# Minibinder design against small ubiquitin-related modifier

Target, small ubiquitin-related modifier: MADGKAKEGVKTENNEHINLKVAGQDGSVVQFKIKRHTPLSKLMKAYCERQGLSMRQIRFRFDGQPINETDTPSQLEMEDEDTIDVFQQQTGGSPL

Starting binder: SNEEEEEERRILKIIFRILARMLQILDRMIRETKDGGERKILERMAEILDRAFQIVFDKLYNDD

Computed backbone of the complex, before any changes:
Amino acid sequence: MADGKAKEGVKTENNEHINLKVAGQDGSVVQFKIKRHTPLSKLMKAYCERQGLSMRQIRFRFDGQPINETDTPSQLEMEDEDTIDVFQQQTGGSPL
Amino acid sequence: SNEEEEEERRILKIIFRILARMLQILDRMIRETKDGGERKILERMAEILDRAFQIVFDKLYNDD
């Protein structure tokens, strides 16, 4: 059994780009190619610029968890073709 | 060289904002068009501009 080697050693691409999809509630998808160490805040700001949205109006989530300003794809263990979800920020509105 | 890099980044940020604005306009035109042929042309234009937007994003924000 030649399983003594780290399998991730061949697949570990710490500085490689990955493709991330940003999915809006309107069904839109914007793709970004980003390095695994680039702060996701850069992607979030670029998305807002691309879509004409304000960071105050929306929130970004990955695997149901909020994305923090300093998070990177590496820190969140994102893989190629993963999806970031965009949600409307709720501010004192009706729950209906 | 540091001043030249800062100026290049300023220019890239301007291009980035222009591309984003153009894509916003194209997205609106695609939503509003009633003609399937016109929609396909607009969608191809948006694909080209989105590719340019991604290239500029990479240059600005994906550093070592």

All structures and binding effects described here were predicted by computation, and none was measured.

## Trial 1

The predicted verdict on Phe16Val + Ala20Tyr + Asp58Gln was a greatly impaired binder, so the start remained the current lead. Binder Phe16 had rested on target Ala46 and Glu49, binder Ala20 had touched that same glutamate, and binder Asp58 had hydrogen-bonded to target His17. The variant could not be placed reliably, leaving the cause unresolved.

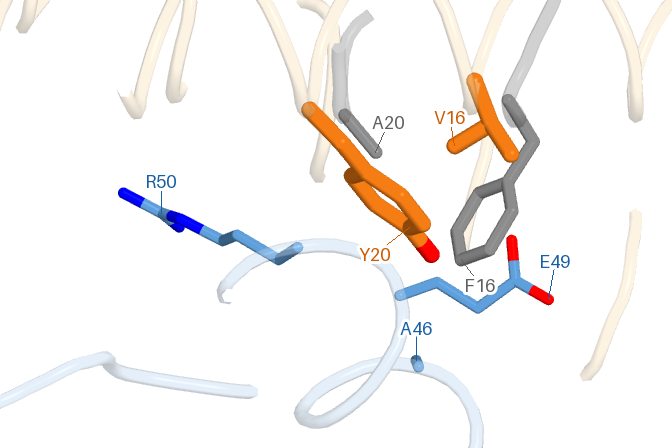
Ala20Tyr and Phe16Val near target Ala46, Glu49 and Arg50, with old side chains gray, new ones orange and target residues blue. Each close-up shows one of several predicted models, with close polar atoms joined by dashes; the description keeps to bonds found in a majority of the models.

## Trial 2

When Gln24Tyr + Asp50Lys + Phe53Trp was introduced, predicted binding became much looser, and no dependable pose emerged. In the current lead, all three binder positions met target Arg50, with Asp50 forming a salt bridge. Lysine may have repelled the arginine, or the larger rings may have crowded it.

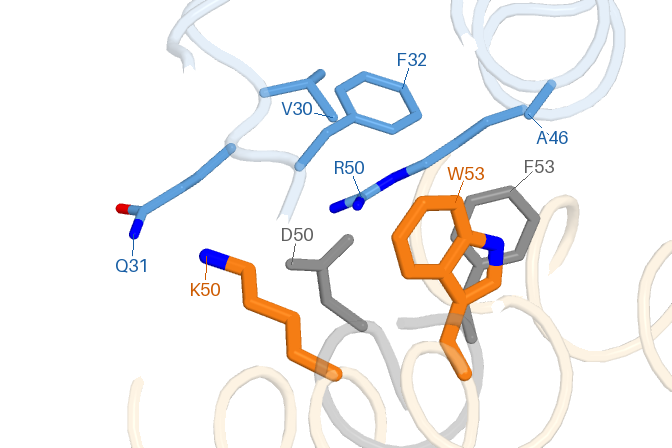
Phe53Trp and Asp50Lys near target Phe32, Ala46 and Arg50.

## Trial 3

The binder with Arg17Lys + Gln24Trp + Phe57Trp was a weaker predicted hit than the current lead. Binder position 17 still only grazed target Glu49, while Trp57 added contacts with target Ile34 and the Lys33 backbone. However, binder position 24 lost its hydrogen bond to the target Glu49 backbone, and binder Asp27 lost its salt bridge to target Arg50, perhaps outweighing those gains.

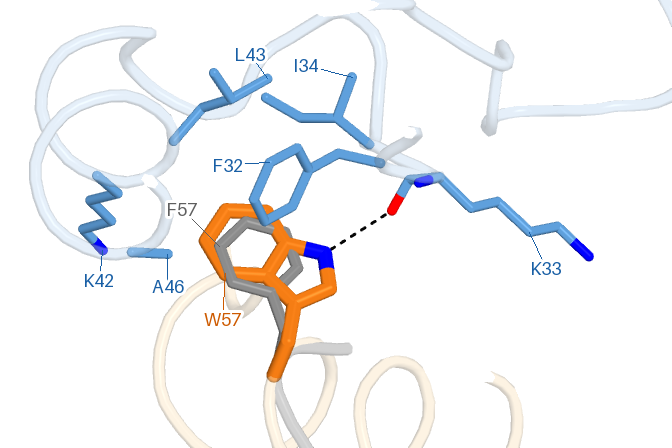
Phe57Trp among target Phe32, Lys33, Ile34, Lys42, Leu43 and Ala46.

## Trial 4

For Glu32Ala + Asp50Glu + Tyr61Asp, the computed verdict was an improved binder, which became the current lead. On the binder's second helix, Tyr61 had leaned on target Lys42, whereas Asp61 formed a salt bridge with it and hydrogen-bonded to target Thr38. Binder Glu50 preserved the bridge to target Arg50, and binder position 32 made no lasting contact. The new charge pair plausibly helped, though it was not tested alone.

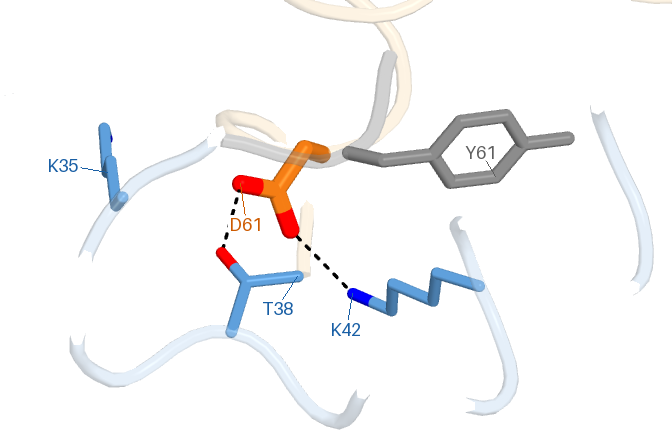
Tyr61Asp beside target Lys35, Thr38 and Lys42.

## Trial 5

Introducing Leu23Val + Asp64Ala gave much looser modelled binding. Binder Val23 still touched target Arg50, but alanine at the binder's tail gave up the salt bridge Asp64 had made to target Lys42. Either the missing charge or valine's shorter reach could have been responsible.

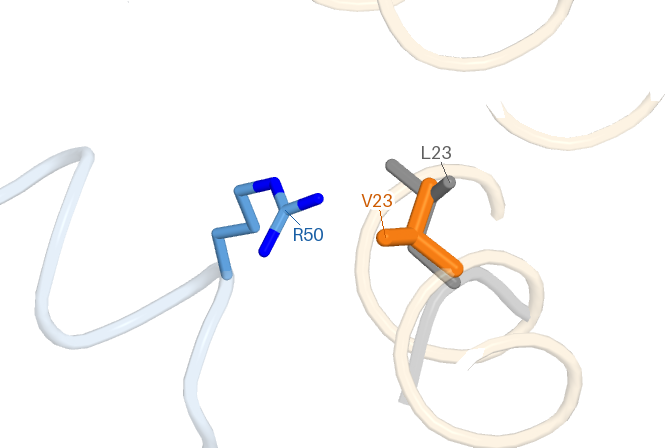
Leu23Val beside target Arg50.

## Trial 6

With Ala20Ser + Asp58Ala, the binder was a weaker computed hit than the current lead. Binder Ser20 lay against target Glu49 as alanine had, but Ala58 could not keep aspartate's hydrogen bond to target His17. Binder Gln54 and Asn62 also lost hydrogen bonds, suggesting a poorer polar network despite a new bond from binder Asp61 to the target Lys35 backbone.

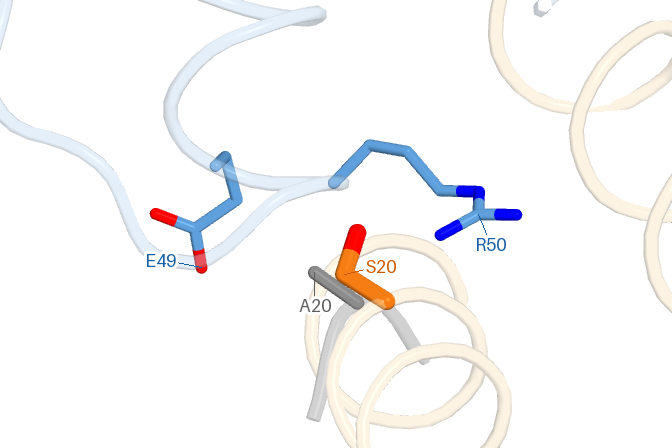
Ala20Ser near target Glu49 and Arg50.

## Trial 7

The modelled verdict on Leu23Val + Phe53Tyr + Asp61Phe was a severely impaired binder. Binder Val23 and Tyr53 kept their predecessors' partners, but Phe61 merely rested on target Lys42, without the salt bridge or the hydrogen bond to target Thr38. The binder's first helix also lost contacts with target Glu49, so the damage may have been spread across both helices.

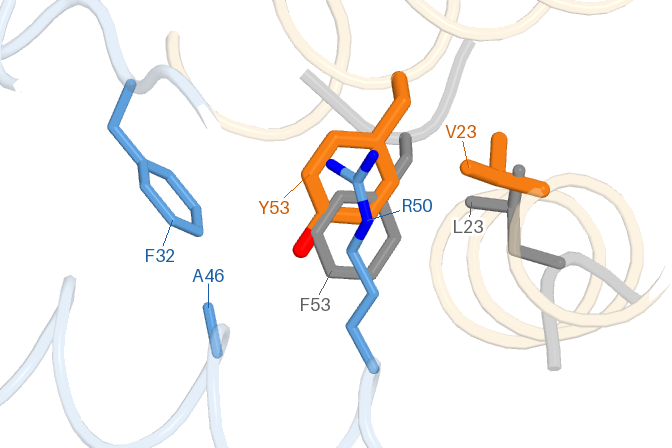
Phe53Tyr and Leu23Val near target Phe32, Ala46 and Arg50.

## Trial 8

Once Phe57Leu + Asp61Phe was introduced, expected binding was far looser. Binder Phe57 had nestled against Lys42, Leu43 and Ala46 on the target helix, whereas Leu57 reached only target Phe32. Binder Phe61 again lacked aspartate's polar bonds. Poorer hydrophobic filling and the lost charge pair may both have mattered.

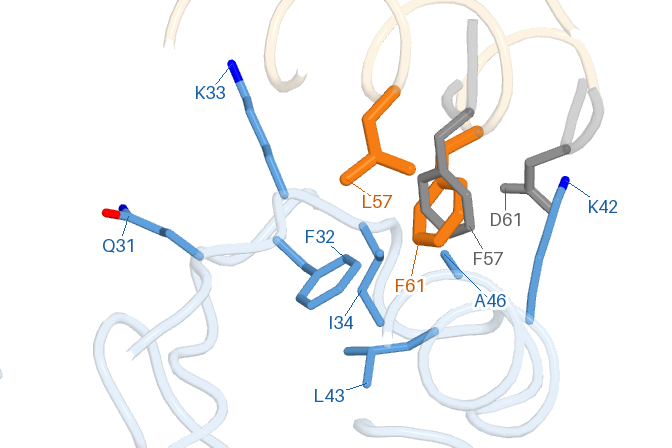
Asp61Phe and Phe57Leu near target Phe32, Lys42, Leu43 and Ala46.

## Trial 9

The binder carrying Ala20His + Asp64Tyr was a far weaker predicted hit than the current lead. Binder His20 engaged target Arg50 instead of Glu49, and binder Tyr64 lay along the target helix without bridging to Lys42. In this altered pose, binder Asp27 lost its salt bridge to target Arg50 and binder Asp61 its hydrogen bond to target Thr38. The new packing apparently could not compensate.

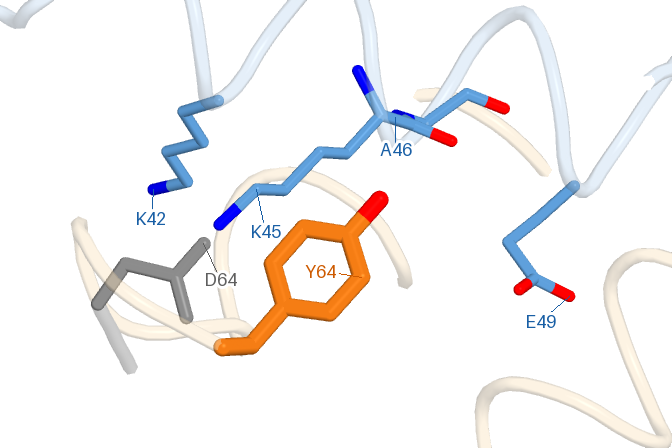
Asp64Tyr near target Lys42, Lys45, Ala46 and Glu49, with the old binder laid onto the new pose.

## Trial 10

For Gln54Leu + Asp63Pro, the predicted verdict was an impaired binder. Binder Gln54 had hydrogen-bonded to the backbone of target Lys33, while leucine offered only packing against target Gln31 and Phe32. Binder position 63 stayed off the interface, although proline may have disturbed the end of its helix.

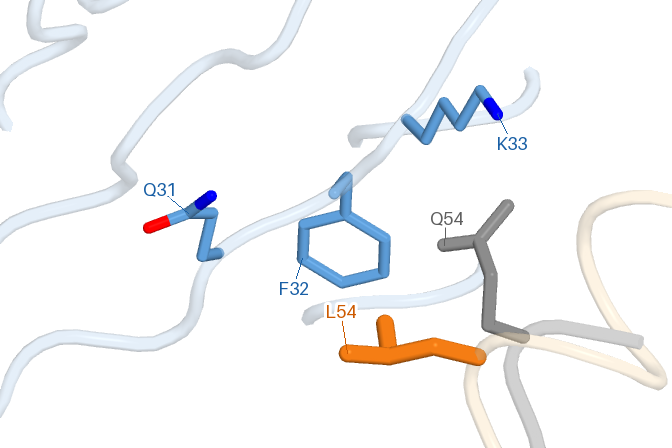
Gln54Leu beside target Gln31, Phe32 and Lys33.

## Trial 11

Introducing Leu23Glu + Asp61Tyr led to much looser computed binding. Binder Glu23 turned a packing contact with target Arg50 into a salt bridge, but Tyr61 gave up polar bonds to target Thr38 and Lys42. Binder Gln24 also let go of the target Glu49 backbone. An added charge pair seemingly could not offset these losses.

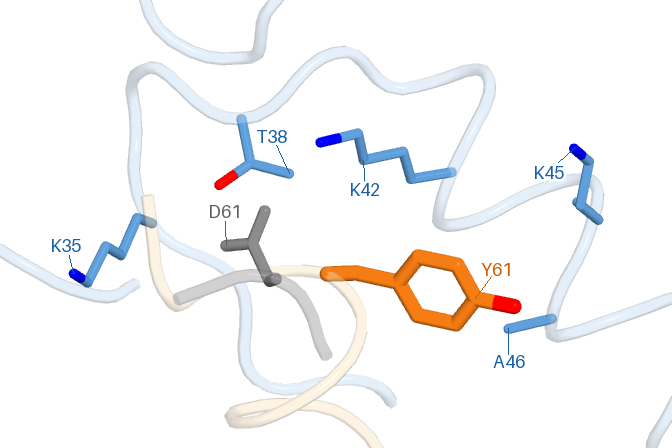
Asp61Tyr near target Thr38, Lys42 and Ala46.

## Trial 12

The binder with Phe16Asn + Arg17Lys was predicted to be a hit comparable to the current lead, and was not kept. Binder Phe16 had covered target Ala46 and Glu49, and binder Arg17 had touched the latter. Both replacements only brushed that glutamate, suggesting that this packing contributed little.

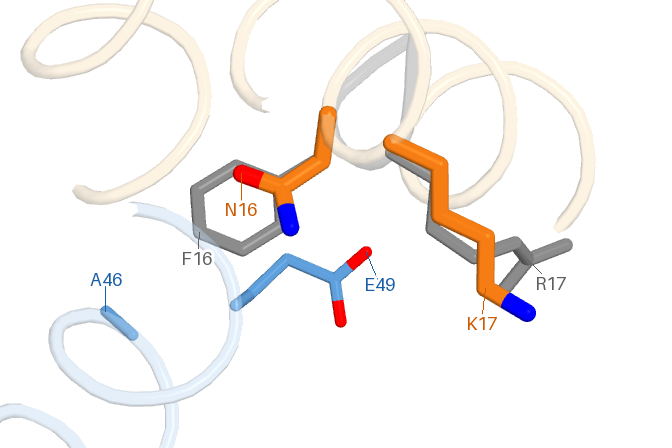
Phe16Asn and Arg17Lys near target Ala46 and Glu49.

## Trial 13

The modelled verdict on Glu38Leu + Asp58Thr was an improved binder, and it became the current lead. Binder Thr58 hydrogen-bonded to the target Lys33 backbone, taking over from binder Gln54, while target His17 passed from binder Asp58 to Asn62. Binder Asp61 also gained a bond to the target Lys35 backbone. This arrangement may have suited the target strand better, though binder Leu38, off the interface like the glutamate before it, could have contributed indirectly.

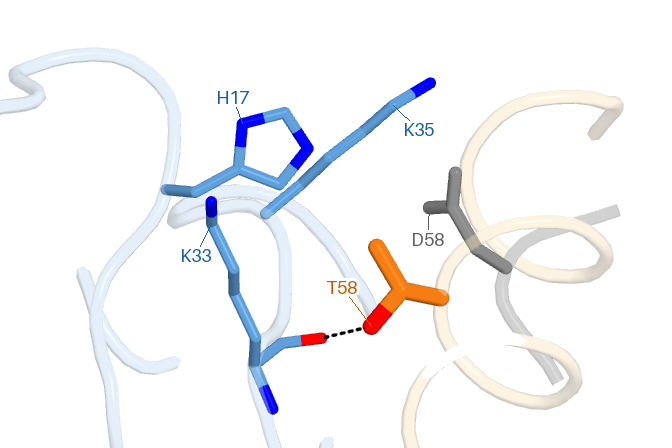
Asp58Thr beside target His17, Lys33 and Lys35.

## Trial 14

When Ile25Thr + Glu50Met + Gln54Leu was introduced, predicted binding loosened greatly. Binder Met50 touched target Val30 instead of bridging to Arg50, and binder Leu54 could not keep glutamine's hydrogen bond to the target Gln31 backbone. Binder position 25 remained outside the interface. Nonpolar contacts appeared to be poor substitutes for these polar ones.

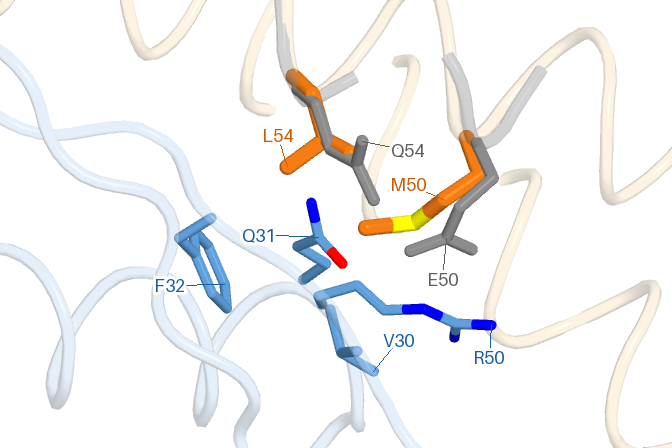
Glu50Met and Gln54Leu near target Val30, Gln31, Phe32 and Arg50.

## Trial 15

With Ala32Glu + Asp61Tyr, which restored two starting residues, the binder was a weaker computed hit than the current lead. Binder Tyr61 leaned on target Lys42, abandoning aspartate's hydrogen bonds to target Thr38 and the Lys35 backbone. Binder Asp64 also lost its salt bridge. Since binder position 32 had no stable partner, tyrosine was the likelier cause.

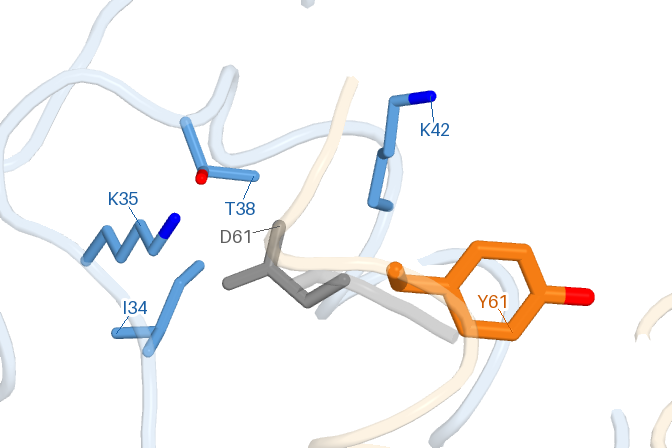
Asp61Tyr among target Ile34, Lys35, Thr38 and Lys42.

## Trial 16

For Arg9Lys + Asp63Leu, the predicted verdict was an improved binder, which became the current lead. Neither binder position held a lasting contact with the target before or after, so the contacts did not explain the gain.

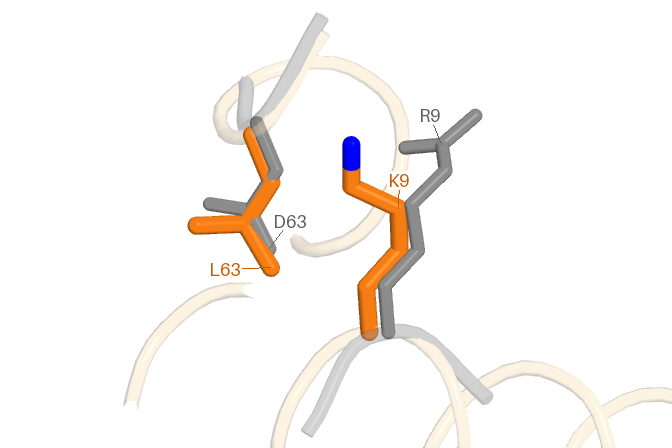
Arg9Lys and Asp63Leu, with no target residue close enough to draw.

## Final design and what the predictions favored

The best design came from trial 16: SNEEEEEEKRILKIIFRILARMLQILDRMIRATKDGGLRKILERMAEILERAFQIVFTKLDNLD

It carried Arg9Lys + Glu32Ala + Glu38Leu + Asp50Glu + Asp58Thr + Tyr61Asp + Asp63Leu and was predicted to be a far better binder than the start.

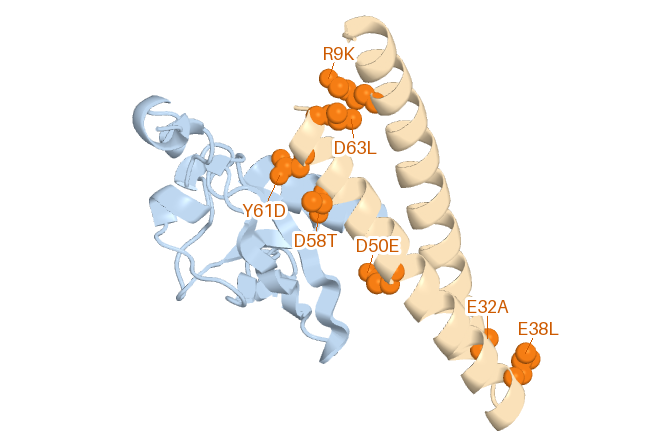
The final complex, with the target pale blue, the binder pale orange and side chains that differ from the start as orange spheres.

The predictions favored a hydrophobic center, with binder Phe53 and Phe57 lying between Phe32 on the target strand and the target helix. Acidic side chains flanked it: binder Asp27 and Glu50 paired with target Arg50, and binder Asp61 and Asp64 with target Lys42. On the binder's first helix, small Ala20 and aliphatic Leu23 supplied packing, while Gln24 bonded to the target Glu49 backbone. Neutral polar binder residues Gln54, Thr58 and Asn62 bonded to the target's strand backbone and His17.

Disfavored designs put aromatics at binder position 61, removed the acids at 50 or 64, enlarged 20 or 24, placed leucine at 54, or replaced Leu23, Phe53 or Phe57. Because swaps always came in groups, each single-position preference remained an inference.